Side-chain substitutions in a minibinder against an archaeal HTH arsR-type protein

The target was an HTH arsR-type domain-containing protein from Archaea.

Target sequence: MADTFDREKVVDCMFDPVTSSILAELEDGEKTCSSLAQQASISESEVLERLSYLIEHEFIIKNTDGETTLSANSEKLSSIVESGDNFDETISSLEKMDSYLN

Starting binder sequence: NNFSLKKLASIMLKFLKSFFRYVIKKAKKSKTKVFKKFERQAKEALKIVEELEEEGELSEKQREKLIELLEFLYNLAGNKHVEFVLNILKN

All structures and effects on binding described here came from computational prediction, and none was measured in a laboratory.

The first design carried Phe38Ile, and predicted affinity stayed about level. Phe38, in the binder's second helix, had rested against target Leu94 and Met97, which the smaller isoleucine only grazed. Close packing here therefore seemed dispensable. The starting design remained the incumbent, the best so far and the basis for the next substitution.

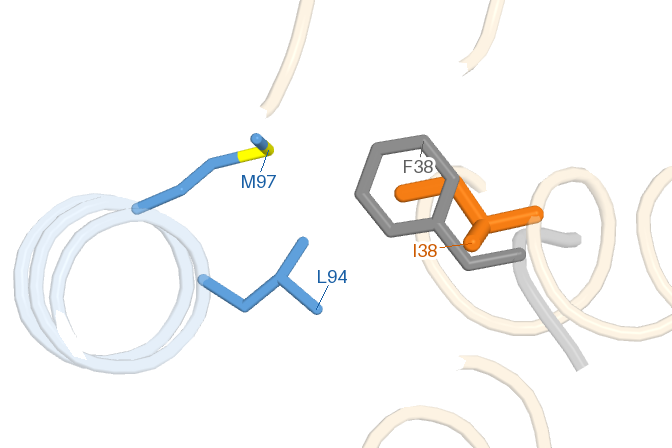
Phe38Ile beside target Leu94 and Met97, with the old side chain in gray, the new one in orange and target residues in blue. Throughout, dashed lines are the polar contacts of just the one model drawn; the discussion ignores those that don't recur across predictions.

Phe84His, in the binder's fourth helix, was predicted to be damaging. The phenylalanine had lain against target Phe15, Asp16 and Pro17, whereas the histidine variant could not be placed reliably. A smaller, more polar ring may have suited this patch poorly.

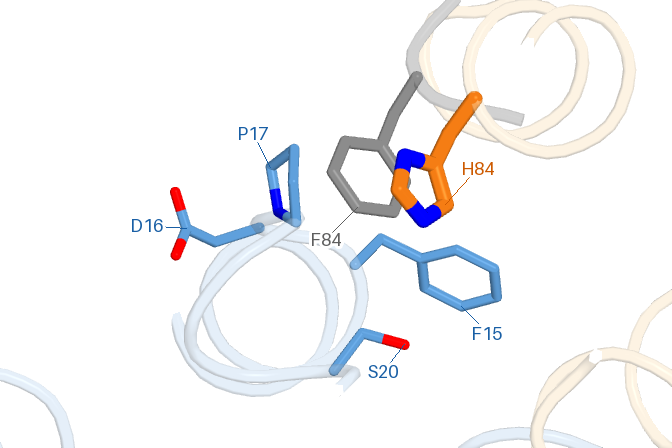
Phe84His with target Phe15, Asp16, Pro17 and Ser20.

With Ile11Arg, in the first helix, predicted affinity fell. Isoleucine had touched target Leu77 and Val81. The modelled arrangement with arginine was uncertain, but burying a charge among such nonpolar side chains would plausibly be costly.

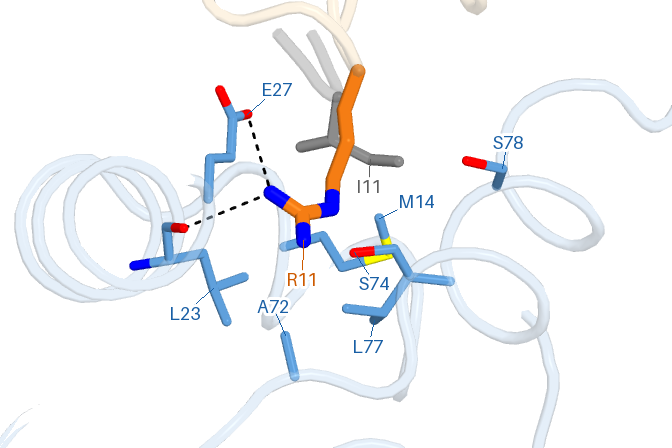
Ile11Arg among target Met14, Leu23, Glu27, Leu77 and Ser78.

Met12Val was predicted to be tolerated, without displacing the incumbent. Valine kept the methionine's contact with target Phe15, suggesting that a shorter hydrophobic side chain sufficed. Elsewhere, binder Asn79 switched its hydrogen bond from the backbone of target Asn86 to target Thr90.

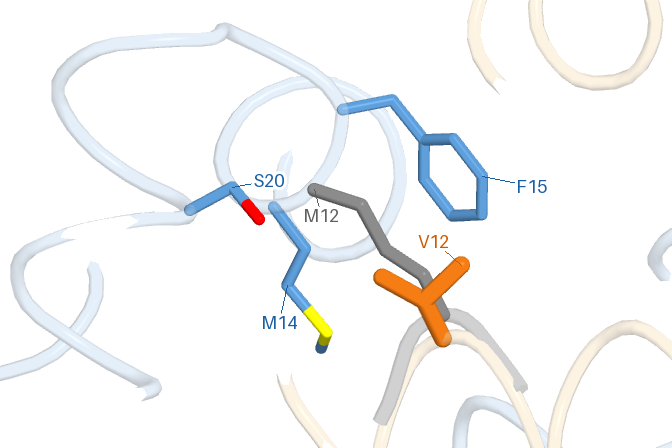
Met12Val near target Met14, Phe15 and Ser20.

Phe38Lys left predicted affinity essentially unchanged and was not kept. Lysine gave up the ring's packing against target Leu94 and Met97 and found no lasting partner. As with isoleucine, the result implied that this position contributed little.

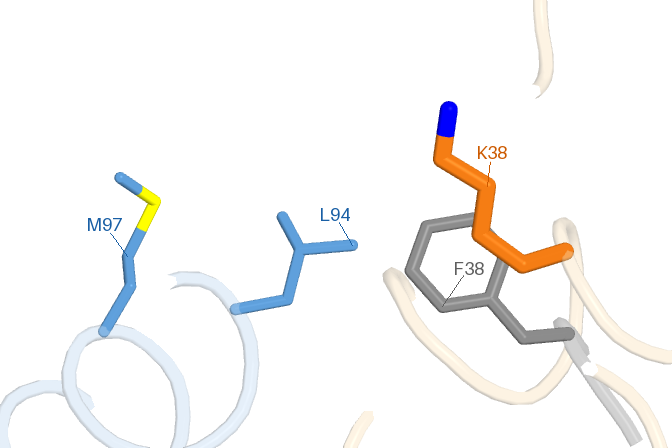
Phe38Lys with target Leu94 and Met97.

Phe19Ser, in the first helix, was predicted to be neutral, so the incumbent stood. Serine still touched target Phe87, lost target Thr90 and formed a hydrogen bond to target Asn86, while binder Tyr22 gained one to target Asp88. These polar contacts may have offset the lost packing, or the ring may have added little to begin with.

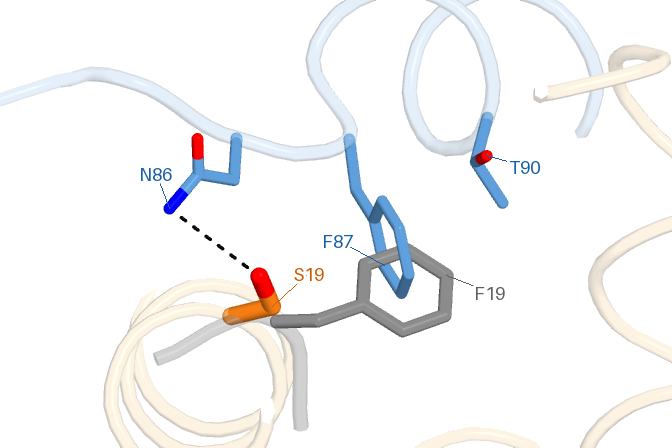
Phe19Ser beside target Asn86, Phe87 and Thr90.

Predicted affinity rose with Phe19Leu, and this design became the incumbent. Leucine retained target Phe87 but not Thr90, and binder Leu76 traded its packing against target Ser93 for a backbone hydrogen bond. Leucine perhaps offered more nonpolar surface than serine while letting the helices settle better than phenylalanine did.

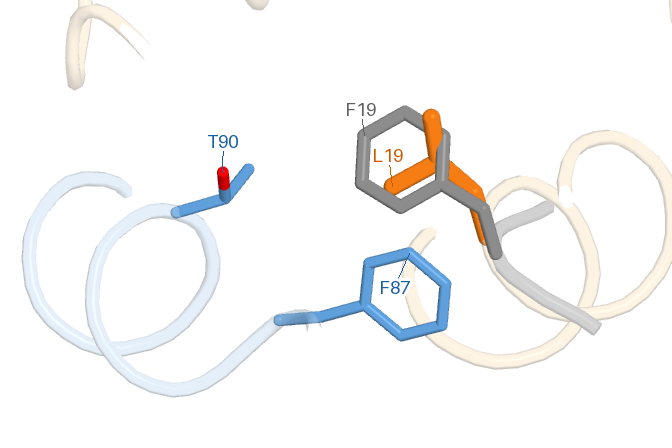
Phe19Leu beside target Phe87 and Thr90.

Ile11Gly was predicted to be severely damaging. In the incumbent, the isoleucine sat against target Met14 and Val81; with glycine, no dependable binding geometry emerged. Glycine has no side chain to pack and tends to destabilize helices, and either property could have contributed.

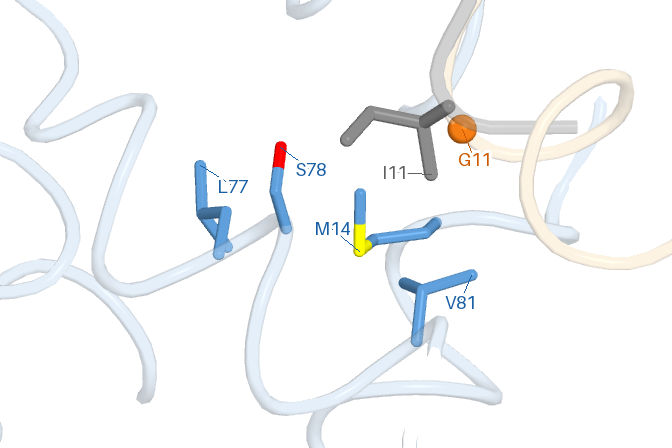
Ile11Gly with target Met14, Leu77, Ser78 and Val81.

His81Gln, in the fourth helix, made little difference to predicted affinity, and the incumbent stayed. Glutamine reproduced the histidine's packing against target Val11 and Phe15 and its hydrogen bond to target Asp12, consistent with the similar reach of these polar side chains.

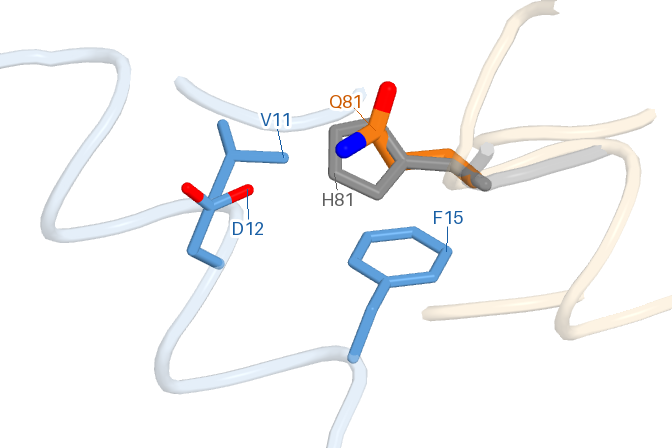
His81Gln near target Val11, Asp12 and Phe15.

Ala77Ser, in the third helix, was predicted to be tolerated and was not carried forward. Serine preserved the alanine's contacts with target Glu89 and Thr90 and added a hydrogen bond to the latter. A hydroxyl must give up water to form such a bond, which may explain the lack of a net gain.

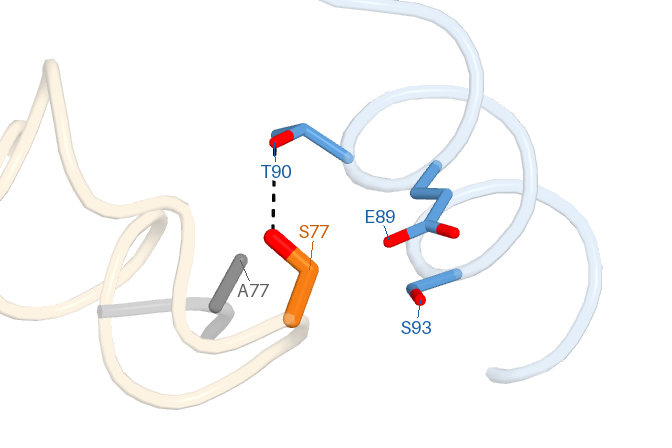
Ala77Ser with target Glu89, Thr90 and Ser93.

Predicted affinity fell with Phe72Pro. The ring had leaned on target Met97, but proline made no consistent contact with the target, and binder Ala77 lost its contact with target Glu89. Proline also lacks the backbone hydrogen that helices rely on, so distortion of the third helix may have compounded the lost packing.

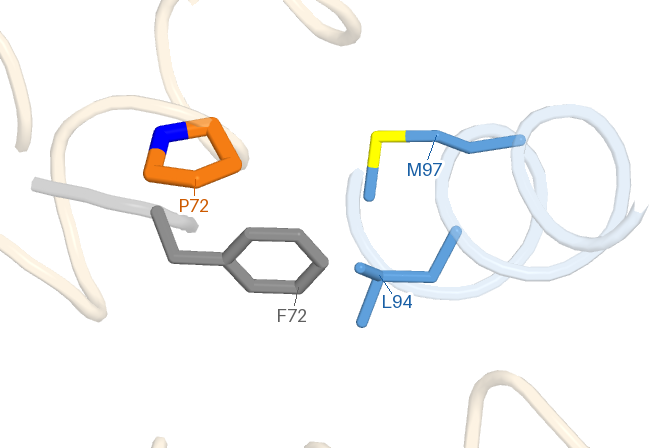
Phe72Pro near target Leu94 and Met97.

Phe35Arg, in the second helix, sent predicted affinity sharply down. Phenylalanine had nestled among target Leu94, Met97, Asp98 and Leu101, and the arginine variant yielded no trustworthy placement. Despite the aspartate, this face of the target helix was mostly hydrophobic and probably a poor home for a charge.

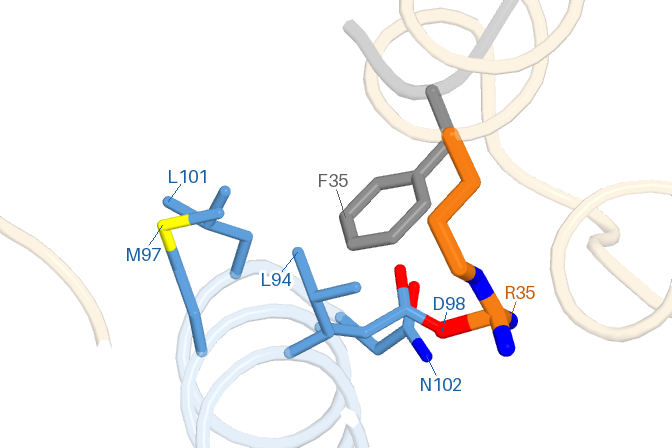
Phe35Arg among target Leu94, Met97, Asp98 and Leu101.

Ile11Tyr was predicted to be advantageous and joined Leu19 in a new incumbent. Tyrosine kept the contacts with target Met14 and Val81, extended to target Leu23, Leu77 and Ser78, and formed a hydrogen bond with target Ser74. Taken with the arginine and glycine designs, this suggested a roomy pocket that favored a large, uncharged side chain.

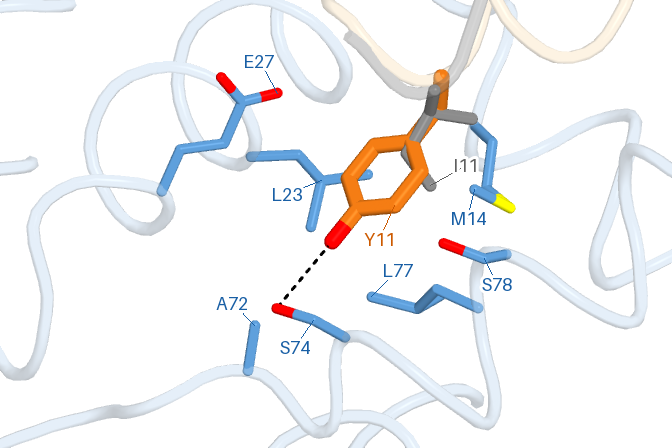
Ile11Tyr among target Met14, Leu23, Ser74, Leu77 and Ser78.

With Ala77Arg, predicted affinity fell. Arginine formed a salt bridge with target Glu89 but lost the contact with target Thr90 that both alanine and serine had made. The position apparently suited a small residue, and pairing charges did not make up for the change.

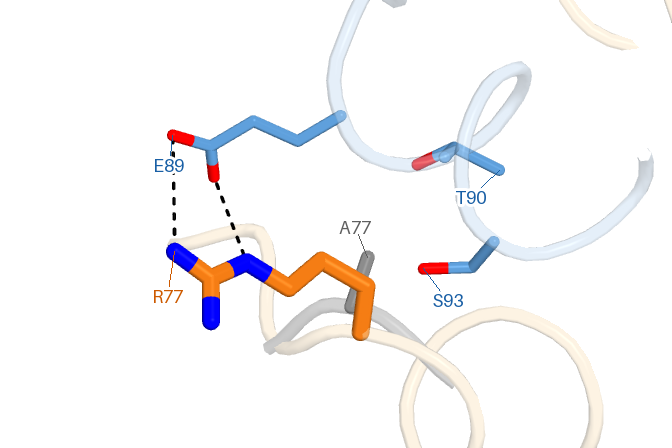
Ala77Arg with target Glu89, Thr90 and Ser93.

His81Gln was tried again, now alongside Tyr11, and predicted affinity rose, making this design the incumbent. Glutamine held on to target Val11 and Phe15 but lost the hydrogen bond to target Asp12. Binder Tyr11 left target Ser74, Leu77 and Ser78, formed a hydrogen bond to the backbone of target Met14, and bonded through its own backbone to target Glu27. The binder's Phe15 also reached target Val81. The benefit may have come from these shifts, and it showed that a substitution's predicted effect can depend on the rest of the sequence.

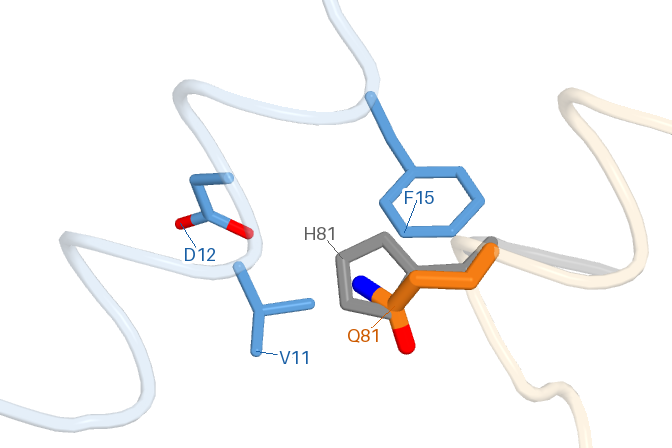
His81Gln beside target Val11, Asp12 and Phe15.

Phe84Val was predicted to be strongly damaging. Valine still met target Phe15 but fell short of target Asp16 and Pro17. The hydrogen bond from binder Tyr11 to target Glu27 disappeared, as did the salt bridge from binder Lys80 to target Asp12. Since histidine had also fared poorly, this site seemed to need both size and nonpolar character.

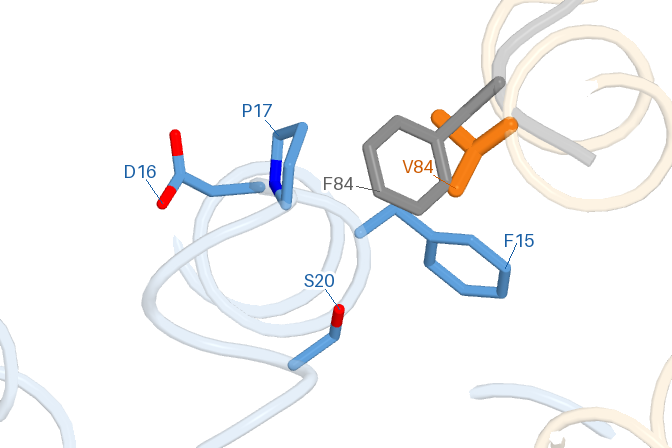
Phe84Val with target Phe15, Asp16, Pro17 and Ser20.

Val85Ile raised predicted affinity and was carried into the incumbent. Both side chains touched target Phe15 from the fourth helix, and the binder's own Phe15 gained a contact with target Asn86. Isoleucine's extra carbon may have filled the space beside the target's ring more snugly.

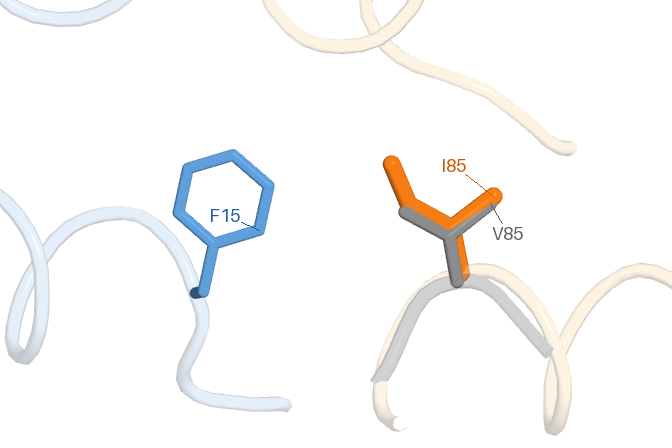
Val85Ile next to target Phe15.

Phe15Trp, in the binder's first helix, lowered predicted affinity. Tryptophan kept target Phe15, Val81 and Phe87 as neighbors but lost Asn86. Binder Ser18 and Asn79 also lost their hydrogen bonds to the target backbone at Glu82 and Asn86, respectively, as though the larger ring had wedged the surfaces apart.

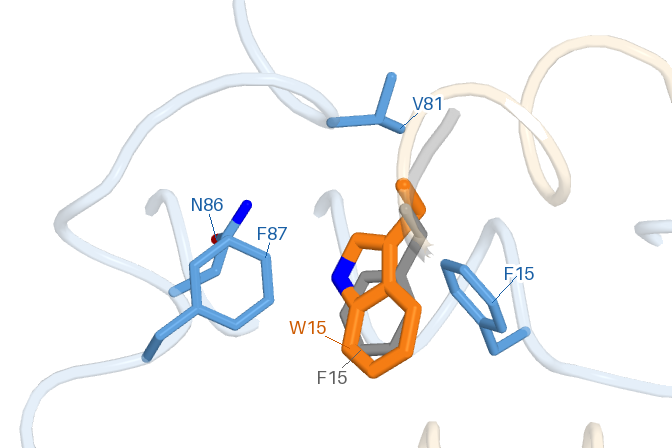
Binder Phe15Trp among target Phe15, Val81, Asn86 and Phe87.

Tyr11Phe was predicted to be tolerated, and the incumbent kept its tyrosine. Phenylalanine lost the hydrogen bond to the backbone of target Met14 but still packed against target Met14, Phe15, Leu23 and Val81, and added Ser20. The ring thus appeared to matter more than the hydroxyl.

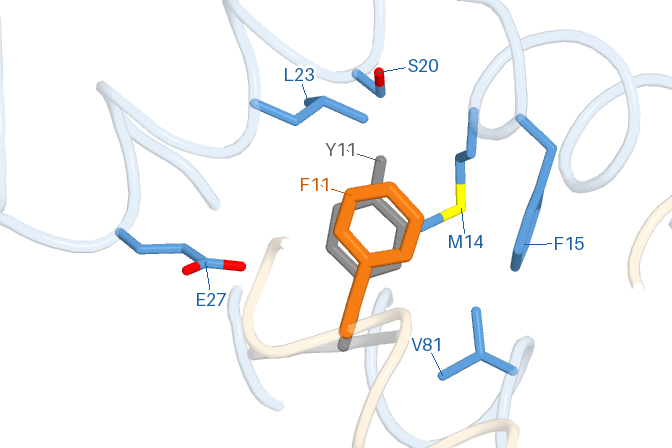
Tyr11Phe among target Met14, Phe15, Ser20, Leu23 and Val81.

The best design overall combined Ile11Tyr, Phe19Leu, His81Gln and Val85Ile. Its predicted affinity was far above that of the starting binder, and its interface was modelled with confidence.

Final binder sequence: NNFSLKKLASYMLKFLKSLFRYVIKKAKKSKTKVFKKFERQAKEALKIVEELEEEGELSEKQREKLIELLEFLYNLAGNKQVEFILNILKN

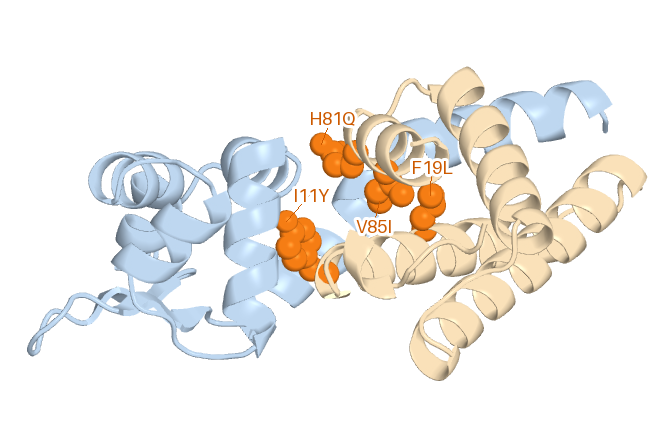
The final complex, with the target in pale blue, the binder in pale orange and the side chains that differ from the start as orange spheres.

Against this target, the predictions favored well-fitted, largely hydrophobic side chains. They preferred an aromatic ring, tyrosine or phenylalanine, at binder position 11 against target Met14, Leu23 and Val81. Around target Phe15 they favored binder Phe84 and Ile85, with glutamine at 81 once Tyr11 was present. Beside target Phe87, bulk had limits: phenylalanine outranked tryptophan at binder position 15, and leucine outranked phenylalanine at 19. Along the target helix bearing Leu94 and Met97, they favored keeping binder Phe35 and Phe72, and opposite target Thr90 they favored a small residue at 77. Binder positions 12 and 38 accepted the replacements tried.

The predictions argued against arginine at binder positions 11, 35 and 77, glycine at 11, proline at 72, and a smaller or more polar residue at 84. An added hydrogen bond or salt bridge was not in itself enough to raise predicted affinity.